Biochemist: The target is an anti-sigma factor antagonist from Zooshikella, with this sequence: MTTATVELIQPGALKVTGSLEAANAVVIEQQGRDLMSGDNSVAAWQIDLSGITACSSVGLSVLLCWLRFAKKSSYQLKFINMSADLFDLARVSGLDSVLPLGIE

The starting minibinder is: SKEVREFKREMRELIQKGIKEGDFELLKEVAERIIEFIEKNNIPESKKEFAEFVLRFVRDVIEDGDTDDIDILKMQLVQVVAALDPQ

Computed backbone of the complex, before any changes:
């Protein structure tokens, strides 16, 4: 299985590792939502993107899904450590003004 | 191919129109037509899986009535159209 994971690193902090692809997107997206909702005392989340190994439209679409989930759940959400390559893909796609990017 | 390029141009025009007019049903139709096009033209299954992932998102937005999500809808649909390119 190619290979992405989303993991809880500490309360309020998730990390994505690997390559987000069409075949794993549904599962990974759902897992991220489950992790964020699993601790109802946490309303501020960071998602660390430093482990992402391949930049793709699928990956960006998963991030957009998590953004919408956070908005509906009244969570604050930041994406941190986005690589220059992933940021460039987001920028040419117009997402740089939509995604809540934290301090890298 | 020429057919894919022409289809992409048509879909981009419909996306722009749907966004400009706030026509969420048109945006849903775009996603549905992309899936149908993929099936009819033997485009790789991974692209169909991605389009279906996006269609699920579009349907959820429409059910919720969240007009604030139109920019995110646009971005999701643009990503699916771009992914139709053969590499």
């Amino acid at each position: 299985m190619t290979t992405a994971t989303v993991e809880l690193i500490q309360p309020g902090a998730l990390k994505v590792t690997g390559s987000l692809e069409a075949a794993n997107a549904v599962v990974i997206e759902q897992q991220g939502r489950d992790l964020m909702s699993g601790d109802n005392s946490v309303a501020a989340w960071q998602i660390d993107l430093s482990g992402i190994t391949a930049c793709s439209s699928v990956g960006l679409s998963v991030l957009l899904c998590w953004l919408r989930f956070a908005k509906k759940s009244s969570y604050q959400l930041k994406f941190i450590n986005m690589s220059a390559d992933l940021f460039d893909l987001a920028r040419v796609s117009g997402l740089d003004s939509v995604l809540p990017l934290g301090i890298e | 191919s020429k057919e894919v390029r022409e289809f992409k141009r048509e879909m981009r025009e419909l996306i722009q129109k749907g966004i400009k007019e706030g026509d969420f049903e048109l945006l849903k139709e775009v996603a549905e037509r992309i899936i149908e096009f993929i099936e009819k033209n033997n485009i790789p299954e991974s692209k169909k899986e991605f389009a279906e992932f996006v269609l699920r998102f579009v349907r959820d937005v429409i059910e919720d009535g969240d007009t604030d999500d139109i920019d995110i809808l646009k971005m999701q649909l643009v990503q699916v159209v771009a992914a139709l390119d053969p590499q």

Structural biologist: Every structure and every effect on binding here comes from computational prediction rather than measurement.

Biochemist: What happens with D60->T/M75->I in the binder?

Structural biologist: The pair is predicted to weaken binding, so the starting design remains our reference. On binder helix 4, M75 lies against target L64, G94 and L95, and the shorter, branched isoleucine keeps only L95. Position 60, on helix 3, just grazes target R68 either way. That suggests position 75 is responsible, though neither mutation is tested alone.

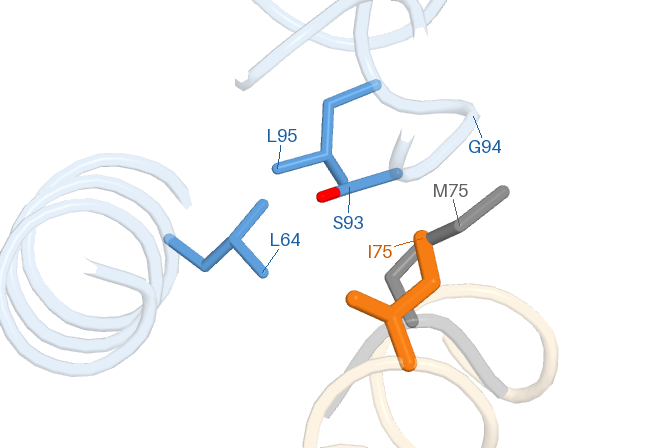
M75->I is shown with the old side chain in gray, the new one in orange, and target L64, S93, G94 and L95 in blue. Dashes in these pictures mark polar contacts in a single prediction; the text goes by what most predictions agree on, which may be fewer bonds.

Biochemist: How about E49->Q/D66->L?

Structural biologist: This variant ranks lower. The binder's loop residue D66 forms salt bridges with target R68 and K72, which an uncharged leucine cannot replace. Position 49, on helix 3, stays at the fringe of target A22 and A23. Losing the charge pairing is a plausible cause.

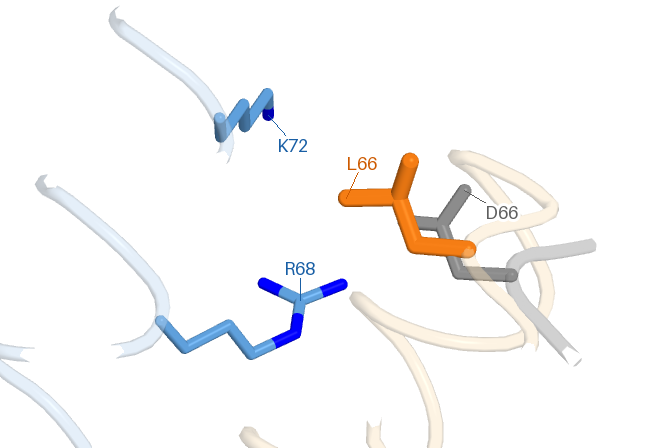
D66->L is shown beside target R68 and K72.

Biochemist: And I72->L on its own?

Structural biologist: Predicted binding is stronger, and this becomes the reference. On helix 4, isoleucine touches target L64 and L67, whereas leucine rests against target R68. Moving the branch point may suit the hydrocarbon part of that arginine, although the contacts alone don't show why the exchange helps.

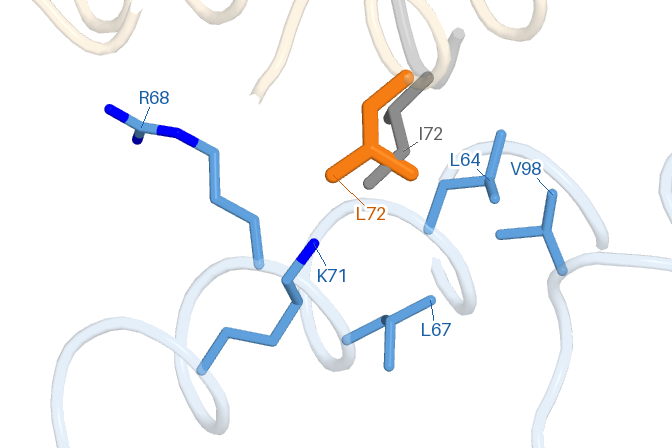
I72->L appears among target L64, L67, R68, K71 and V98.

Biochemist: What does R56->I do to that reference?

Structural biologist: It is predicted to be very damaging. R56, on binder helix 3, only brushes target V26, and isoleucine finds no lasting partner. Elsewhere, binder Q79 loses its hydrogen bond to target S93. These modest changes don't readily explain so large a drop.

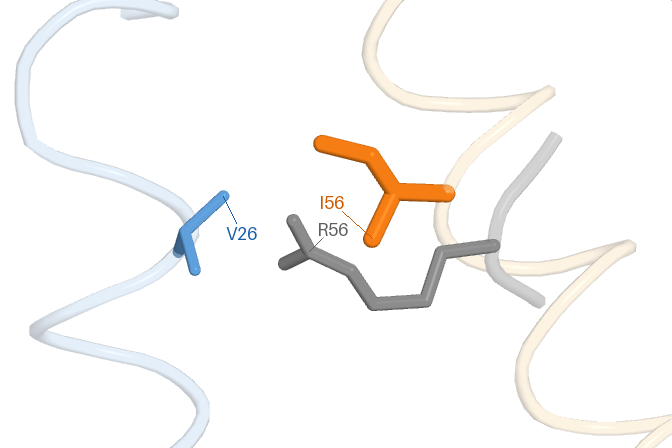
R56->I is drawn with target V26.

Biochemist: What about M75->L/Q79->E, both on helix 4?

Structural biologist: Together they are predicted to diminish binding sharply. Binder Q79 hydrogen-bonds to target S57 and S93 and touches L60, while glutamate hardly reaches S57. Position 75 moves from target L95 and V98 to S57 and S93, and binder F50 loses target S57 and S61. A negative charge may be costly in this uncharged patch, but the two effects aren't separated.

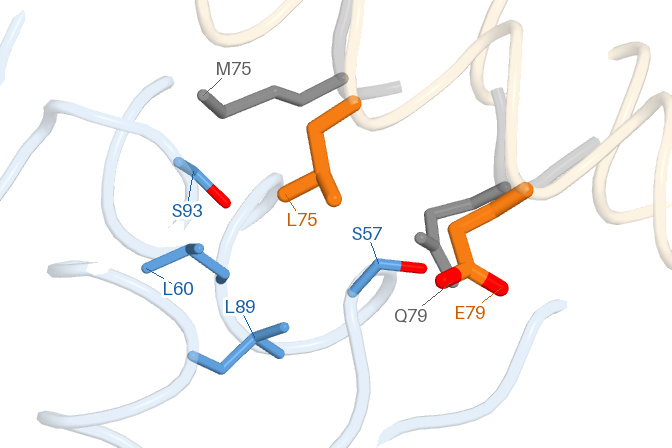
M75->L/Q79->E is shown with target S57, L60, L89 and S93, the old binder overlaid on the new pose.

Biochemist: How does D64->Q/Q76->I fare?

Structural biologist: It ranks far lower. On binder helix 3, position 64 trades salt bridges with target R68 and K72 for a hydrogen bond to K72. On helix 4, Q76 hydrogen-bonds to both the side chain and backbone of target S61, whereas isoleucine retains only the contact with target L64. Either polar loss could matter.

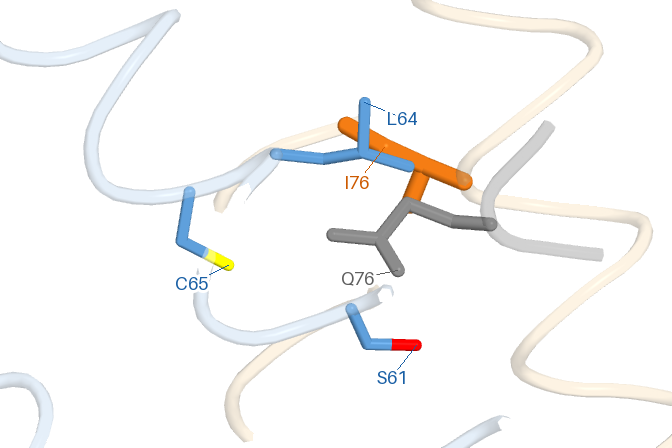
Q76->I appears with target S61, L64 and C65.

Biochemist: What comes of V61->L?

Structural biologist: Predicted binding is much weaker. The binder's V61, on helix 3, sits against target R68, and with leucine the complex cannot be modelled reliably. The site may lack room for a longer side chain, but there are no dependable new contacts to confirm that.

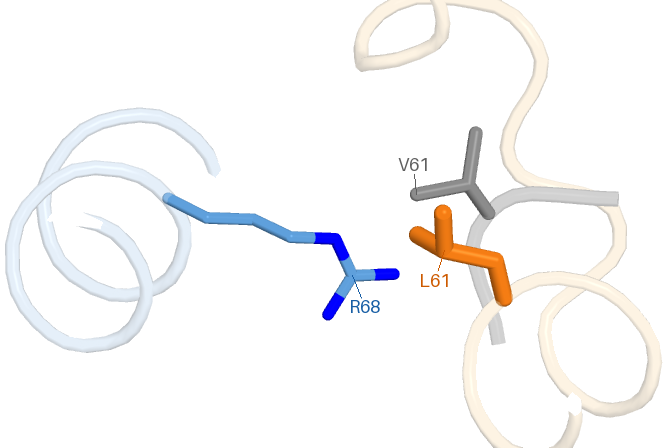
V61->L is shown with target R68.

Biochemist: And L72->D?

Structural biologist: It is predicted to be tolerated, ranking about level with the reference, which keeps leucine. Aspartate stays against target R68 and adds salt bridges to R68 and K71. Meanwhile, target K72 switches partners from binder D64 to D69. This basic patch seems to accept either nonpolar contact or charge pairing from position 72.

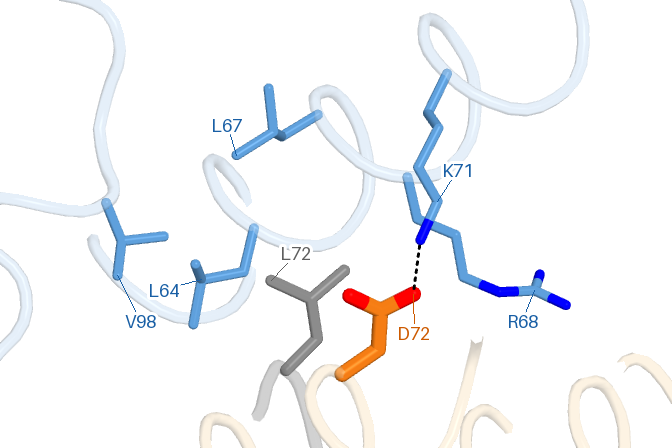
L72->D is drawn among target L64, L67, R68, K71 and V98.

Biochemist: What is the effect of M75->Y?

Structural biologist: It is predicted to weaken binding. Methionine touches target L95 and V98, while tyrosine spreads over L60, L64, S93 and L95. However, binder F50 loses target S57, and binder L72 loses target R68. The large ring may make its contacts at the expense of others.

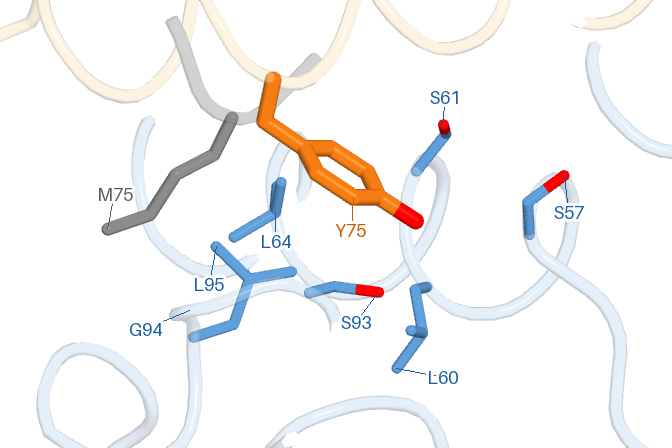
M75->Y appears with target S57, L60, S61, L64, S93, G94 and L95.

Biochemist: Where does E49->Y/Q76->V rank?

Structural biologist: Far lower than the reference. Binder Y49 only skims target A22. Valine at 76 keeps target L64 but cannot supply the hydrogen bonds to S61, and binder F53 slips off target A25 and V62. The resemblance to the variant containing Q76->I suggests that the glutamine's amide helps seat the binder.

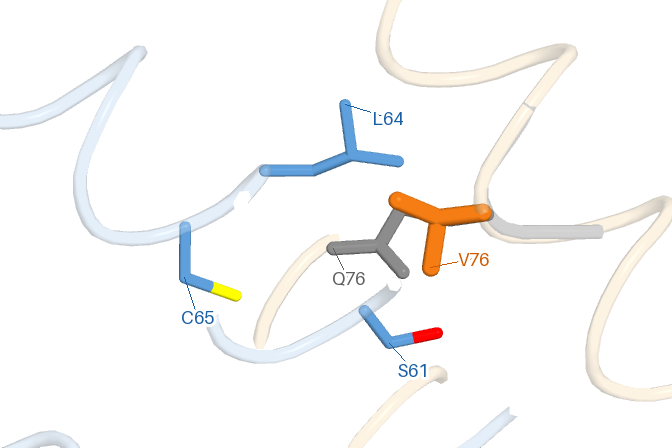
Q76->V is shown beside target S61, L64 and C65.

Biochemist: What about F50->L/R56->I/V61->I/D66->E?

Structural biologist: That combination is predicted to be severely damaging, and it yields no trustworthy bound arrangement. In the reference, F50 on helix 3 covers target S57, V58 and S61, while binder V61 and D66 both engage target R68. R56->I already ranks far lower alone, so we learn little about the other mutations.

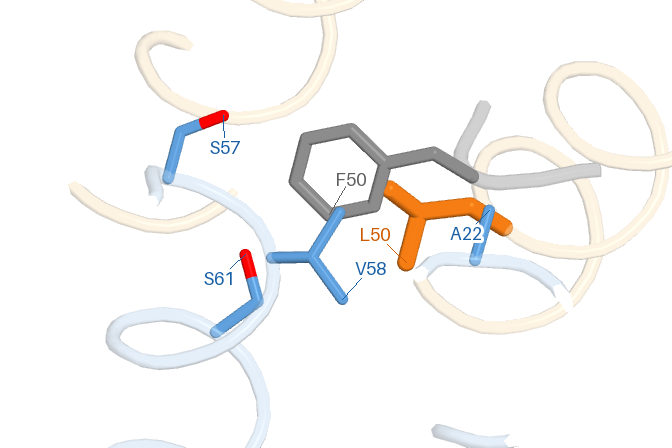
F50->L is drawn with target A22, S57, V58 and S61.

Biochemist: How does E49->Q/Q79->M do?

Structural biologist: It is predicted to boost binding, and both mutations enter the reference. Methionine gives up the hydrogen bonds to target S57 and S93 but nestles among S57, L60, S61, S93 and L95. Binder Q49 also settles against target A22. A flexible, nonpolar side chain plausibly suits the leucine-lined patch around position 79, though either mutation may contribute.

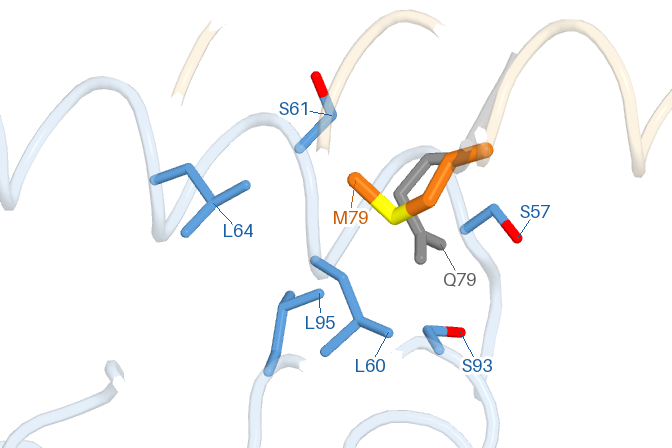
Q79->M appears among target S57, L60, S61, L64, S93 and L95.

Biochemist: And F50->Y/M75->H?

Structural biologist: This variant ranks higher and becomes the reference. Tyrosine preserves the ring's contacts with target S57, V58 and S61, and adds hydrogen bonds to S61 and the backbone of S57. Histidine touches target L95 and V98, just as methionine does. The added hydroxyl is an appealing explanation, but no variant isolates it.

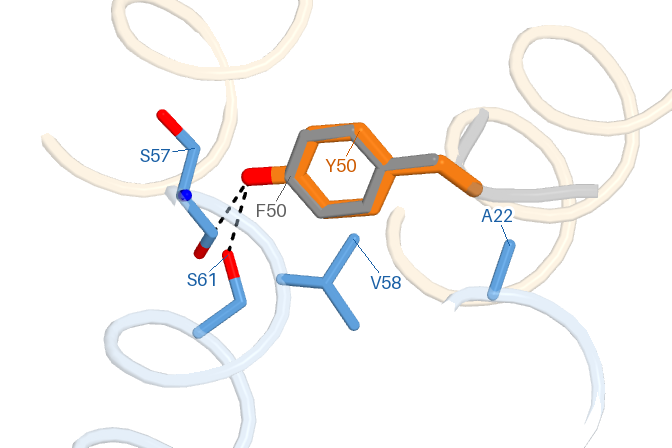
F50->Y is shown with target A22, S57, V58 and S61.

Biochemist: What happens with Q49->R/Y50->I/F57->Q/L72->M?

Structural biologist: Predicted binding is far weaker. Isoleucine at 50 loses the tyrosine's hydrogen bonds and close fit, and R49 leaves target A22. On binder helix 3, F57 spans target C65 and R68, while glutamine keeps only C65. Binder M72 adds target L64, but binder F53 loses target A25, S61 and V62. Removing two aromatic rings may loosen this face of helix 3.

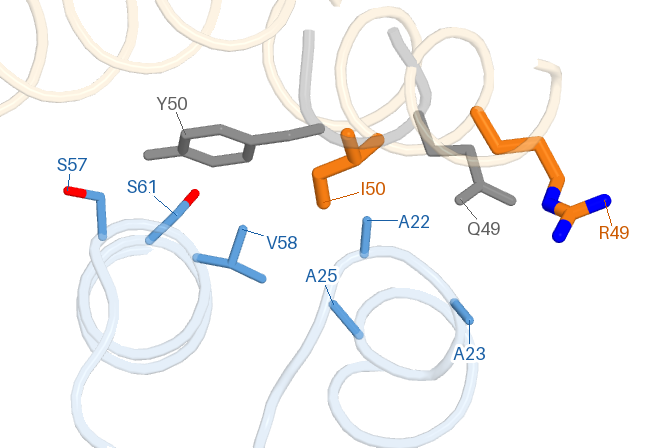
Q49->R/Y50->I is drawn with target A22, A23, A25, S57, V58 and S61.

Biochemist: How about Q49->F/Y50->V?

Structural biologist: The pair is predicted to diminish binding greatly, and the binder's placement becomes uncertain. Valine has neither the ring nor the hydroxyl that Y50 presents to target S57 and S61. A phenylalanine next door, replacing the glutamine beside target A22, apparently cannot compensate and may carry its own cost.

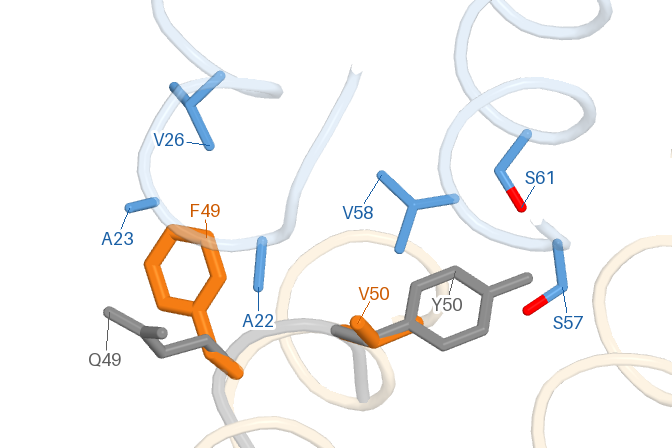
Q49->F/Y50->V appears with target A22, A23, V26, S57, V58 and S61.

Biochemist: What does F53->L/M79->F give?

Structural biologist: Predicted binding is essentially unchanged, so the reference stands. Leucine at 53, on helix 3, keeps target A25, V26, E29 and C65 but loses S61 and V62. Phenylalanine at 79 meets the same target residues as methionine. Binder Y50 loses target S57, while it and binder S46 pick up target A22. Both sites may accept other hydrophobic residues, or a gain may mask a loss.

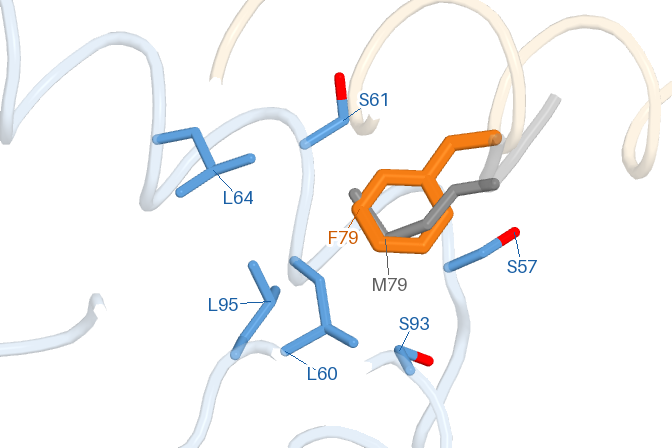
M79->F is shown among target S57, L60, S61, L64, S93 and L95.

Biochemist: And R56->I/D64->Q/D66->Y/Q76->Y?

Structural biologist: It ranks much lower, and the binder shifts on the target. Binder R56 loses the salt bridge it makes with target E29 in this reference, and D64 and D66 lose theirs with target R68 and K72. Position 76 leaves target S61 for S93 and L95. New contacts form, including I56 with target A25, V58 and S61, but they seem a poor substitute for the polar network.

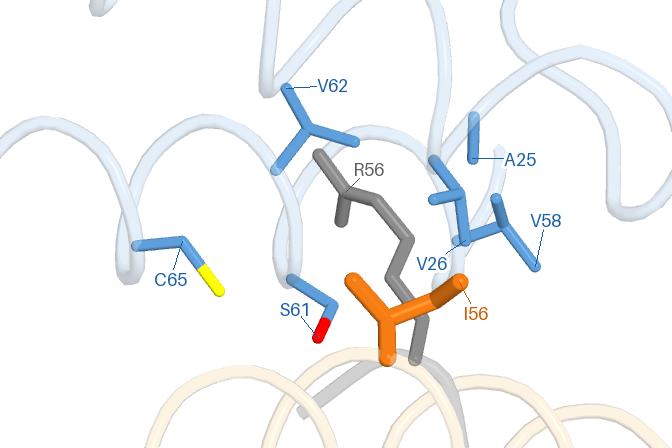
R56->I is drawn with target A25, V26, V58, S61, V62 and C65, the old binder overlaid on the new pose.

Biochemist: What about I70->L/D71->E/L73->I/M79->L?

Structural biologist: These helix 4 mutations are predicted to be advantageous and are carried forward. Leucine at 79 keeps target S57, L60, S61 and L95 but drops S93, and binder R56 loses its bridge to target E29. Binder positions 70, 71 and 73 have no consistent target partner before or after. The contacts don't explain the gain, which might reflect how the helix is supported.

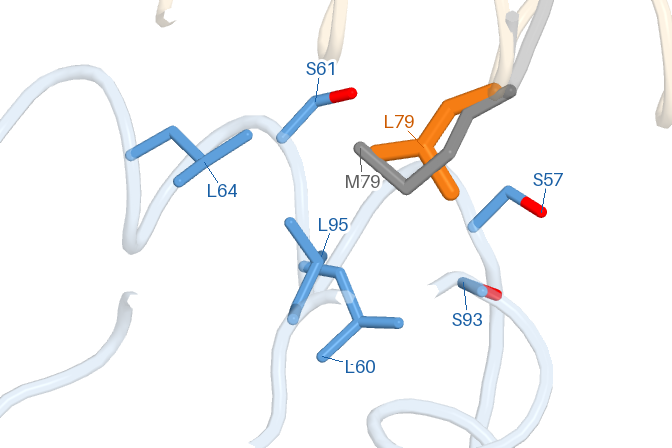
M79->L appears with target S57, L60, S61, L64, S93 and L95.

Biochemist: Which design ranks highest overall?

Structural biologist: That one, with a confidently modelled interface and much stronger predicted binding than the start. It carries E49->Q/F50->Y/I70->L/D71->E/I72->L/L73->I/M75->H/Q79->L.

Its sequence is: SKEVREFKREMRELIQKGIKEGDFELLKEVAERIIEFIEKNNIPESKKQYAEFVLRFVRDVIEDGDTDDLELIKHQLVLVVAALDPQ

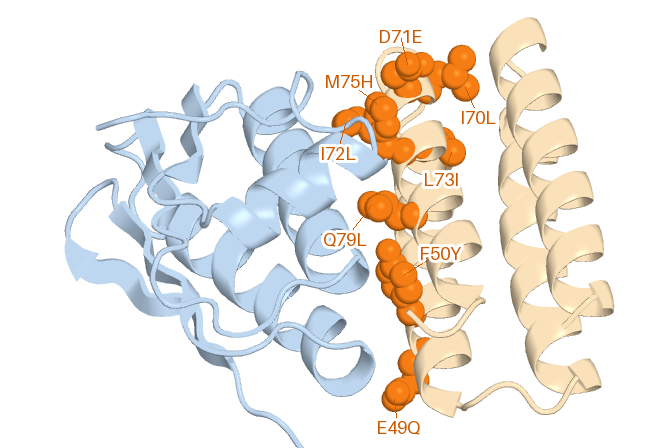
The whole final complex is shown with the target in pale blue, the binder in pale orange, and side chains that differ from the start as orange spheres.

Biochemist: So what does this target want from a binder?

Structural biologist: The predictions favor hydrogen bonds to target S61, supplied by binder Y50 and Q76, surrounded by close nonpolar contact. On helix 3, F53 covers the surface around target V26, V62 and C65, and F57 spans target C65 and R68. On helix 4, they favor a hydrophobic residue such as leucine or methionine at 79, facing target L60 and L95, and histidine or methionine at 75.

The target's basic patch of R68, K71 and K72 is best met by acidic residues such as binder D64 and D69, with valine at 61 and leucine or aspartate at 72.

The predictions disfavor R56->I, V61->L and M75->Y individually. With less certainty, because the mutations come in combinations, they also argue against aliphatic residues at 50, replacing Q76, glutamate at 79, and removing the charge at 64 or 66.